The target was a META domain-containing protein from Rhodobacterales.

Target sequence: MPMRALIALLLISGCMRDETVSAYGAADVTWRLQELNGTAVSAPMTLEFLEGGALRGDAPCNQFNGLNTAPYPWFEVTQLILTERACPNLGAEVEFLSALQSMQQSEIAGATLILRHEDGREMVFSAGD

Starting minibinder sequence: SLEEEERGVEAAIESLIEKIIELIIEEGPDHMSPSTRENISILLTQIKRLEKMLERIRRRMAQ

Modelled complex:
């Protein structure tokens, strides 16, 4: 194998560094929503960050997957895909997913993840199992 | 039951429509901020998802 081909492979690897919130402490954690816009939530809702900017979670009725490729501390959910179940908590699910899709910034502070919108809306998650 | 699922989805759609109307009324259509327009767009996308879900439920009820 020529030396230039080996060097090119190494450079490509270095250019694929994860700069999302997952590289700053969010990975390998199940984040549980505690507050939505200052109001405590009653239904379990979760968010996990995976490789390649992937994210997934549980809403009250459905499971979802999506992408966040924005570099930390920015945040942007794209390509949101859900299962299609109806259940009594569908209203809370719509509020959760609508809020999640609107958030523009993220902050990791130990066991707390905060997502924020420029107008002051926010989602507060805690680390959990 | 499919009937309970249908009513639940219908109620969620109605609630979203009411929320959109409230946002428009609160700021006025001529003074609406870019962030409120974006929020309305997100809610409309949710309504489209719920309408697809409702259509699927109704097809299953007709079988």
């Amino acid at each position: 194998m020529p030396m230039r081909a080996l060097i090119a492979l190494l450079l490509i690897s270095g250019c694929m560094r994860d700069e999302t919130v997952s590289a700053y402490g969010a990975a390998d954690v199940t984040w549980r929503l505690q507050e939505l816009n200052g109001t405590a939530v009653s239904a379990p809702m979760t968010l996990e960050f995976l490789e390649g900017g992937a994210l997934r979670g549980d809403a009250p009725c459905n499971q979802f997957n999506g992408l966040n490729t924005a570099p930390y501390p920015w945040f942007e959910v794209t390509q949101l895909i859900l299962t299609e179940r109806a259940c009594p908590n569908l209203g809370a699910e719509v509020e959760f997913l609508s809020a999640l899709q609107s958030m523009q910034q993220s902050e990791i502070a130990g066991a707390t993840l905060i997502l924020r919108h420029e107008d002051g809306r926010e989602m507060v998650f805690s680390a959990g199992d | 039951s499919l009937e309970e699922e249908e009513r639940g989805v219908e109620a969620a759609i109605e609630s979203l429509i009411e929320k959109i109307i409230e946002l428009i009324i609160e700021e006025g259509p001529d003074h609406m901020s870019p962030s409120t327009r974006e929020n309305i767009s997100i809610l409309l996308t949710q309504i489209k998802r719920l309408e697809k879900m409702l259509e699927r439920i109704r097809r299953r009820m007709a079988q």

Every structure and outcome here reflects a prediction model's view of the interface, and none was measured in a lab.

## Position 5

E to N at position 5: a worse binder, by prediction. The original glutamate, on the binder's first helix, had rested against A86 in a target loop. With the shorter, uncharged asparagine, the model could not place the binder reliably, so there were no new contacts to explain the decline. The starting design remained the parent, the design to edit and compare against.

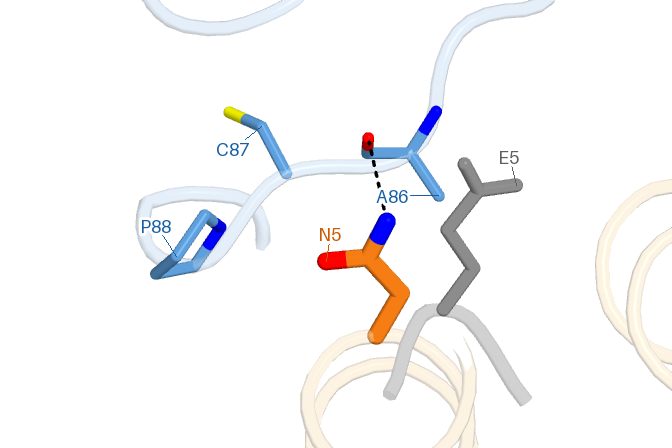
E to N at binder position 5 near target A86, C87 and P88, with the old side chain gray, the new one orange and the target's residues blue. The close-ups each come from a single predicted structure, whose polar contacts are dashed; the discussion ignores those that don't recur across predictions.

## Positions 5 and 43

Of the two, the parent and a variant with E to N at position 5 and L to N at position 43, the better predicted binder was the variant. N5 now hydrogen-bonded to the backbone of target A86 and lay against A86 and C87. On the binder's second helix, L43 had only grazed target S98, whereas N43 hydrogen-bonded to it, a natural pairing of amide and hydroxyl. Binder Q46 also gained a hydrogen bond to the backbone of target V94.

Notice that the same edit at position 5 had lost on its own. Adding N43 reversed that result, although N43 was never tested without N5. Both edits were carried forward.

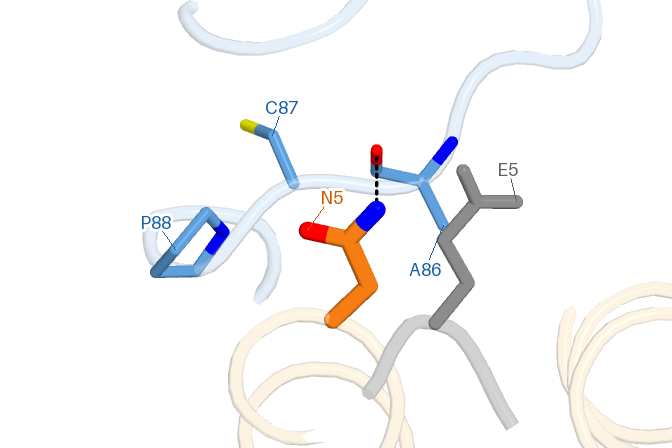
E to N at binder position 5, shown with target A86, C87 and P88.

## Position 46

Next came Q to F at position 46, and the result was predicted to bind about as tightly as the parent. The glutamine had hydrogen-bonded to target S98 and the V94 backbone, while the phenylalanine lay against L97 and S98. Binder N43 lost its bond to S98, and binder R49 exchanged a salt bridge with target E93 for a hydrogen bond to the T83 backbone. The new contacts apparently made up for the lost ones, but no more, and Q46 stayed.

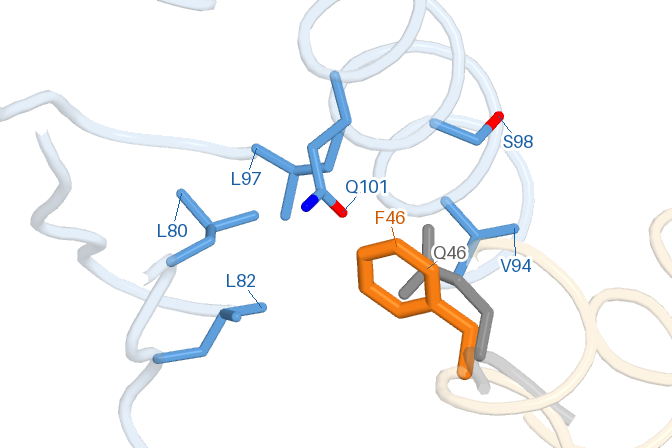
Q to F at binder position 46, among target L80, L82, V94, L97, S98 and Q101.

## Positions 42 and 43

When the binder took on I to L at position 42 and N to H at position 43, its predicted engagement was impaired. I42 had nestled against S98, Q101 and S102 on the target's helix, beside the bond from N43 to S98. The variant had no dependable placement. Leucine branches differently and histidine is bulkier, so either could have spoiled the fit, and neither was kept.

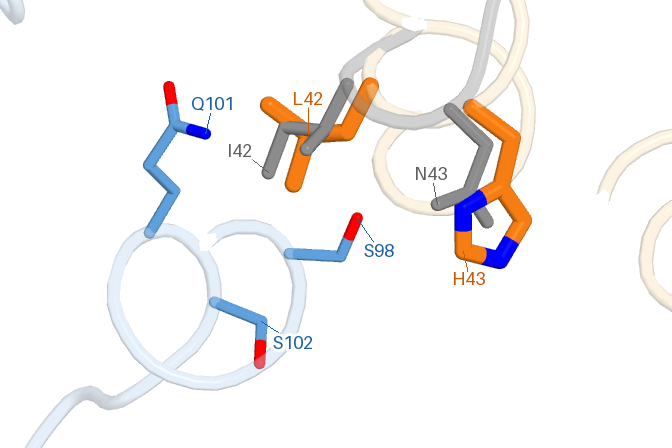
I to L at binder position 42 and N to H at position 43, with target S98, Q101 and S102.

## Position 12

In this binder, A to D at position 12 sharply reduced predicted binding. The small alanine on the first helix had only brushed target G91 and V94, and with aspartate the model no longer settled on a binding mode. Probably a charged group was being pushed toward a nonpolar surface, shedding water without finding a partner. So even a residue with little contact could matter, and A12 stayed.

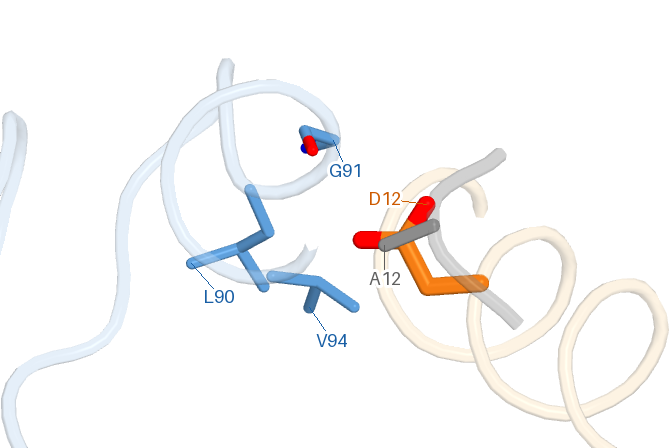
A to D at binder position 12, beside target L90, G91 and V94.

## Position 49

R to I at position 49: a weaker binder in the prediction. Arginine had been doing double duty on the second helix, lying against target L82 and forming a salt bridge with E93. Isoleucine offers a nonpolar surface but neither the reach nor the charge, which may be why the variant's placement became uncertain. The parent was unchanged.

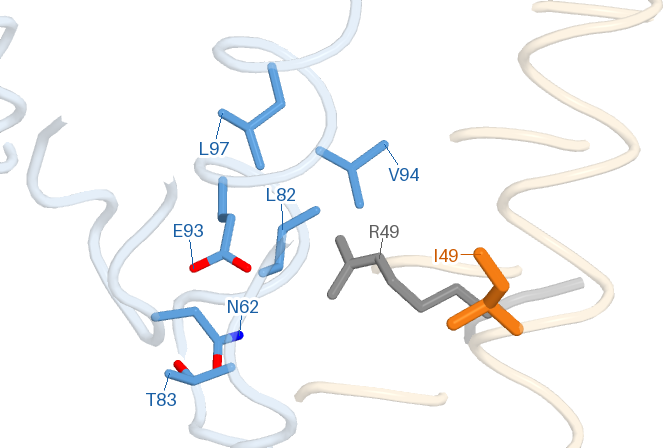
R to I at binder position 49, with target N62, L82, T83, E93, V94 and L97.

## Position 39

Between the parent and the variant with N to D at position 39, the prediction favored the variant. The asparagine, on the second helix, had only skimmed target S102, H117 and R121. Aspartate formed a salt bridge with R121, on a target strand. Because these side chains have nearly the same shape, the added negative charge was the likely source of the gain. D39 joined N5 and N43 in the new parent.

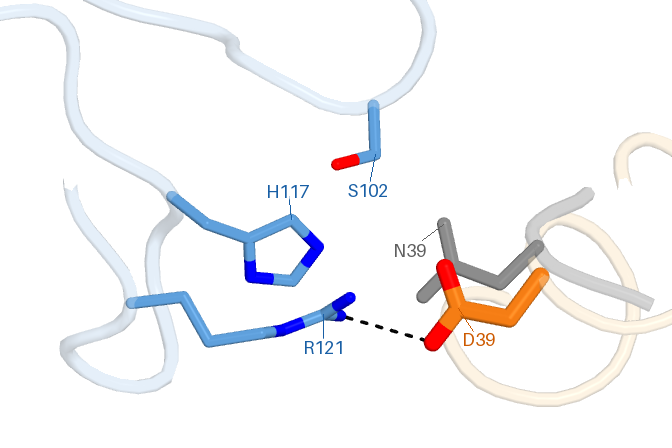
N to D at binder position 39, near target S102, H117 and R121.

## Position 46 again

The next edit was Q to R at position 46, and it gave a far looser predicted binder than the parent. Glutamine's hydrogen bonds to target V94 and S98 gave way to a complex the model could not resolve with confidence. Remember that phenylalanine had been tolerated here, so bulk alone was an unlikely cause. More plausibly, a long, charged side chain suited this uncharged stretch of target helix poorly. Q46 was retained.

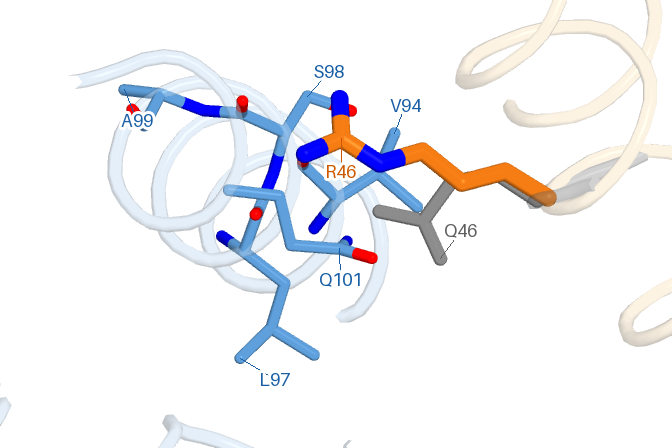
Q to R at binder position 46, with the variant laid onto the earlier design's pose beside target V94, L97, S98, A99 and Q101.

## Position 5 again

With N to L at position 5, the binder's engagement was expected to be severely impaired. Leucine still touched target C87, but the contact with A86 and the hydrogen bond to its backbone were gone. A loop's exposed backbone offers polar partners that a hydrocarbon side chain cannot use, so in this parent the amide seemed to matter more than size. N5 stayed.

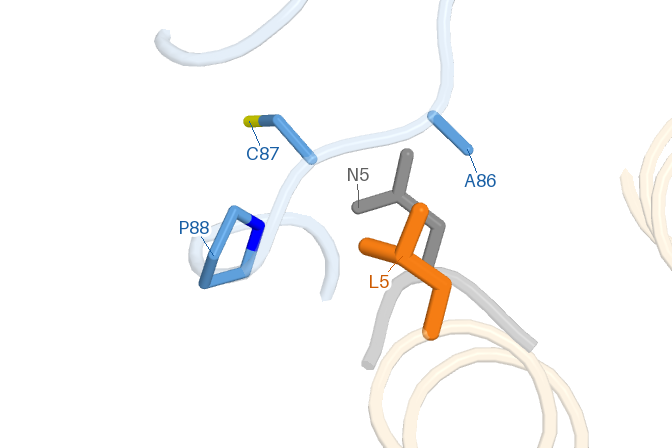
N to L at binder position 5, next to target A86, C87 and P88.

## Positions 49 and 53

Together, R to Q at position 49 and M to Q at position 53 greatly reduced predicted binding. In the parent, R49 had engaged target L82 and E93, and M53, a helical turn along, had leaned on target E84. No trustworthy arrangement emerged for the variant. It lacked both arginine's charge and methionine's nonpolar surface, and their effects could not be separated. Both edits were dropped.

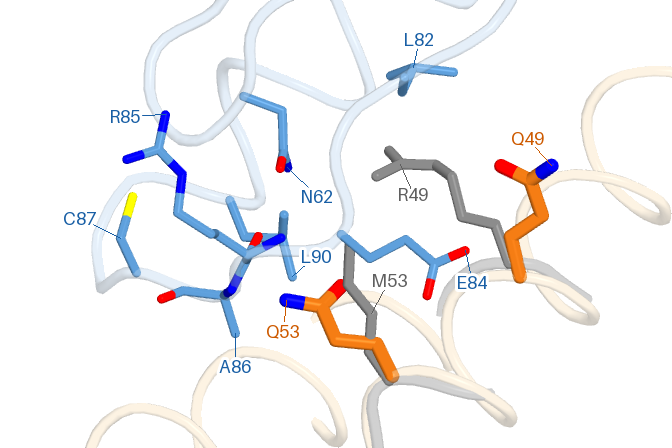
R to Q at binder position 49 and M to Q at position 53, with the variant laid onto the earlier design's pose near target N62, L82, E84, R85, A86, C87 and L90.

## Position 49 again

R to L at position 49: a much worse predicted binder. Once more the model could not say where the binder sat. Leucine is comfortable in a helix and could in principle cover target L82, but it cannot pair with E93. With isoleucine and leucine both falling short, the likeliest reading was that this site called for arginine's length and polar, charged tip. R49 remained.

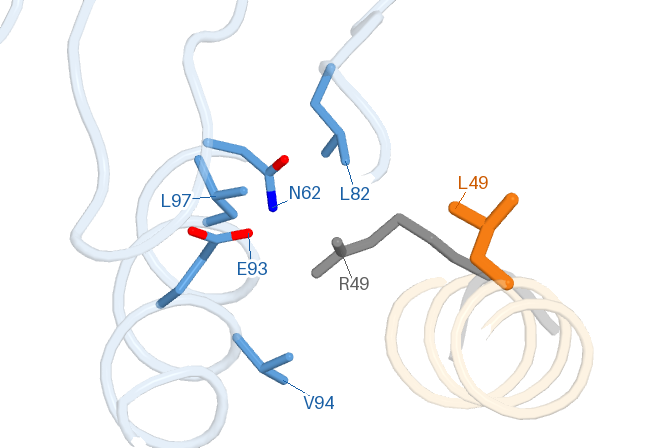
R to L at binder position 49, among target N62, L82, E93, V94 and L97.

## Position 57

Of the parent and the variant with I to R at position 57, the parent was predicted to bind better. Near the end of the second helix, arginine touched target A86 just as isoleucine had. Binder M53 gained contact with A86, while binder L50 lost contact with target V94. The new charge found no salt bridge, but these small shifts did not clearly explain the decline. I57 was kept.

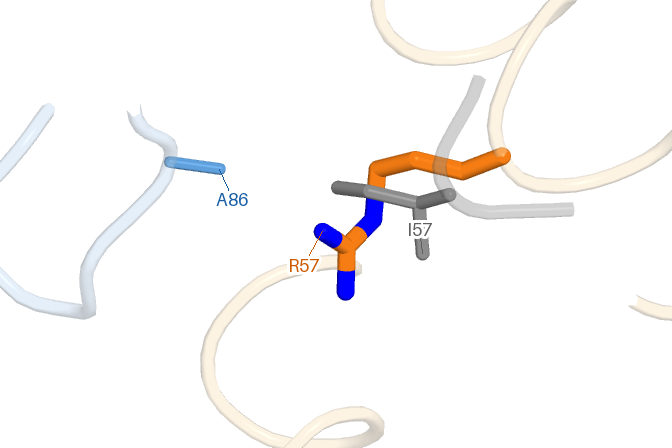
I to R at binder position 57, beside target A86.

## Position 50

We then came to L to F at position 50, which was predicted to bind about as well as the parent. Leucine, on the second helix, had sat against target L90 and V94. Phenylalanine instead met target P73 and W74, because the binder had docked differently. A similar outcome therefore did not mean the ring fitted the original site, where it may have been too large. The edit was not adopted.

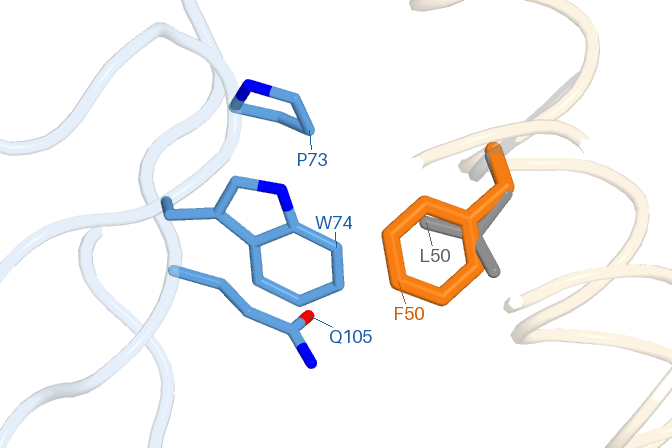
L to F at binder position 50, with the old binder laid onto the new pose near target P73, W74 and Q105.

## Positions 16 and 53

Once the binder took on L to I at position 16 and M to D at position 53, its modelled engagement was badly impaired. L16, on the first helix, had covered target V94, and M53 had lain against target E84. The variant could not be positioned with any certainty. Aspartate might have been repelled by E84, and isoleucine might have fitted V94 less well, but this pairing could not tell us which. Neither edit went forward.

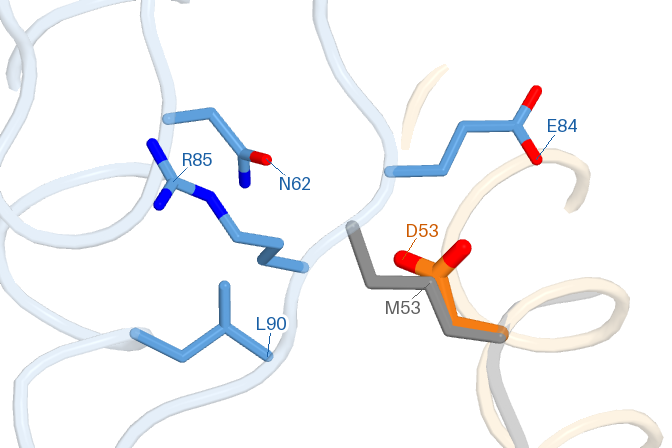
M to D at binder position 53, with the variant laid onto the earlier design's pose near target N62, E84, R85 and L90.

## Position 35

Here, S to E at position 35 reduced predicted binding. The serine, early in the second helix, had hydrogen-bonded to target H117. Glutamate gave up that bond and pressed against target E118, bringing negative charges together. Compare D39, a turn away: an acid had helped there, facing an arginine, but here it probably met repulsion. S35 stayed.

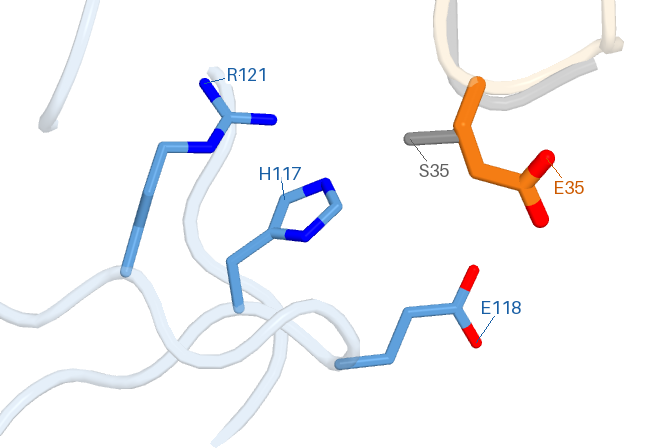
S to E at binder position 35, with target H117, E118 and R121.

## Position 50 again

L to V at position 50: a far better binder, by prediction. Valine kept the contact with target L90 and let go of V94. Meanwhile binder A12 came to rest on V94, and binder M53 reached target A86. The gain came even though binder K19 moved close to target R121, another positive charge.

How could a smaller side chain help? Perhaps it let the helices settle more snugly, which would also fit the different docking with phenylalanine. The contacts alone did not prove that, since the weaker R57 variant had shown some of the same shifts. V50 was carried into the new parent.

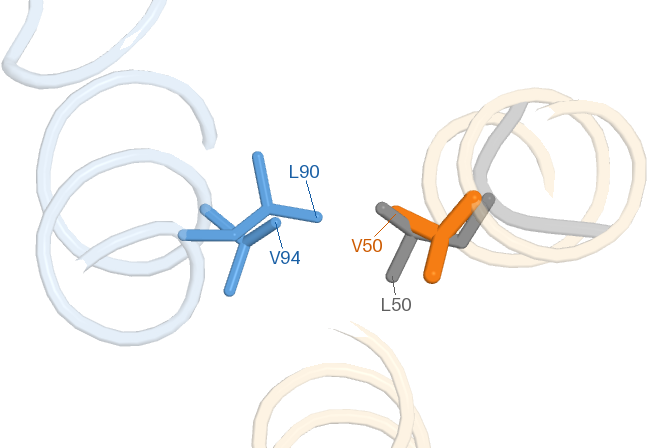
L to V at binder position 50, next to target L90 and V94.

## Position 16

Given the parent and a variant with only L to I at position 16, the better predicted binder was the parent. Isoleucine still touched target V94, but binder A12 lost its contact there, and binder N43 lost its hydrogen bond to target S98. Moving the branch closer to the backbone seemed to disturb the fit of both helices, even with no change in size. L16 was retained.

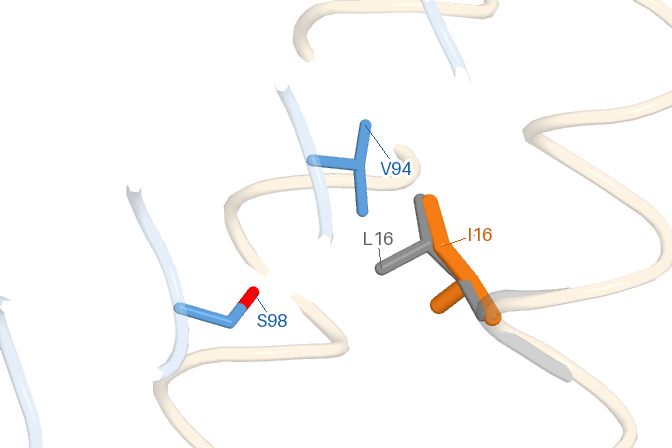
L to I at binder position 16, with target V94 and S98.

## Position 56

The edit evaluated next was R to F at position 56, and the result was a much looser predicted binder than the parent. Arginine, late in the second helix, had formed a salt bridge with E84 in the target's loop. An aromatic ring cannot replace that charge pairing, which plausibly explained why the model lost track of where the binder belonged. R56 stayed.

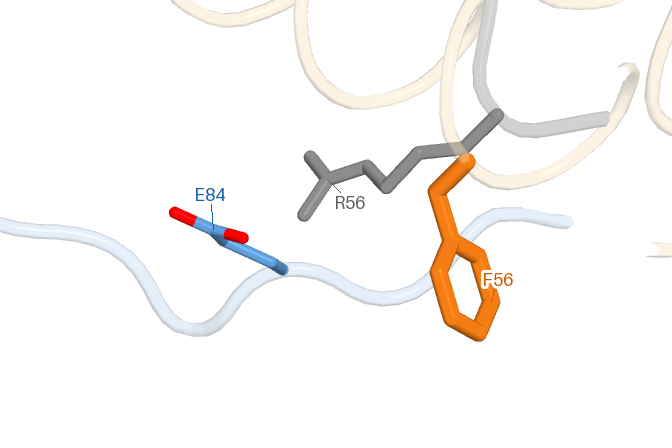
R to F at binder position 56, beside target E84.

## What the predictions favored

The best design overall carried E to N at position 5, N to D at position 39, L to N at position 43 and L to V at position 50. It was predicted to bind far better than the starting design, with a confidently modelled interface.

Final sequence: SLEENERGVEAAIESLIEKIIELIIEEGPDHMSPSTREDISINLTQIKRVEKMLERIRRRMAQ

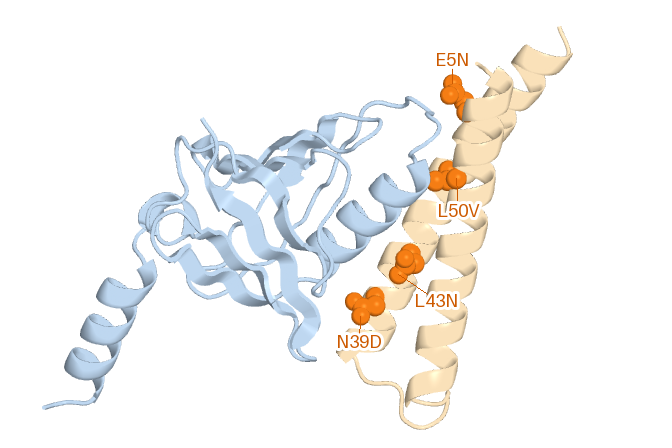
The whole final complex, with the target pale blue, the binder pale orange and the side chains that differ from the start as orange spheres.

So what did this target want? At the center, the predictions favored nonpolar side chains of the right size over target L90 and V94: binder V9, A12, L16 and V50, with the smaller valine preferred at 50. Binder I42 covered target S98, Q101 and S102, while M53 and I57 lay against the loop around A86. Positions 9, 42 and 53 were never edited alone, so their preferences were less certain.

Around that center, the predictions favored neutral hydrogen-bonding groups: binder N5 for the target's A86 backbone, in company with N43 for S98, and Q46 for S98 and the V94 backbone, although phenylalanine did about as well at 46. Binder S35 ended up bonding to target Q104, H117 and E118. Charges were favored where they met their opposites, with binder D39 at target R121, R49 at E93 and R56 at E84.

The predictions argued against acids at binder positions 12 and 35, arginine at 46 or 57, leucine at 5, isoleucine at 16, and giving up the arginine at 49 or 56.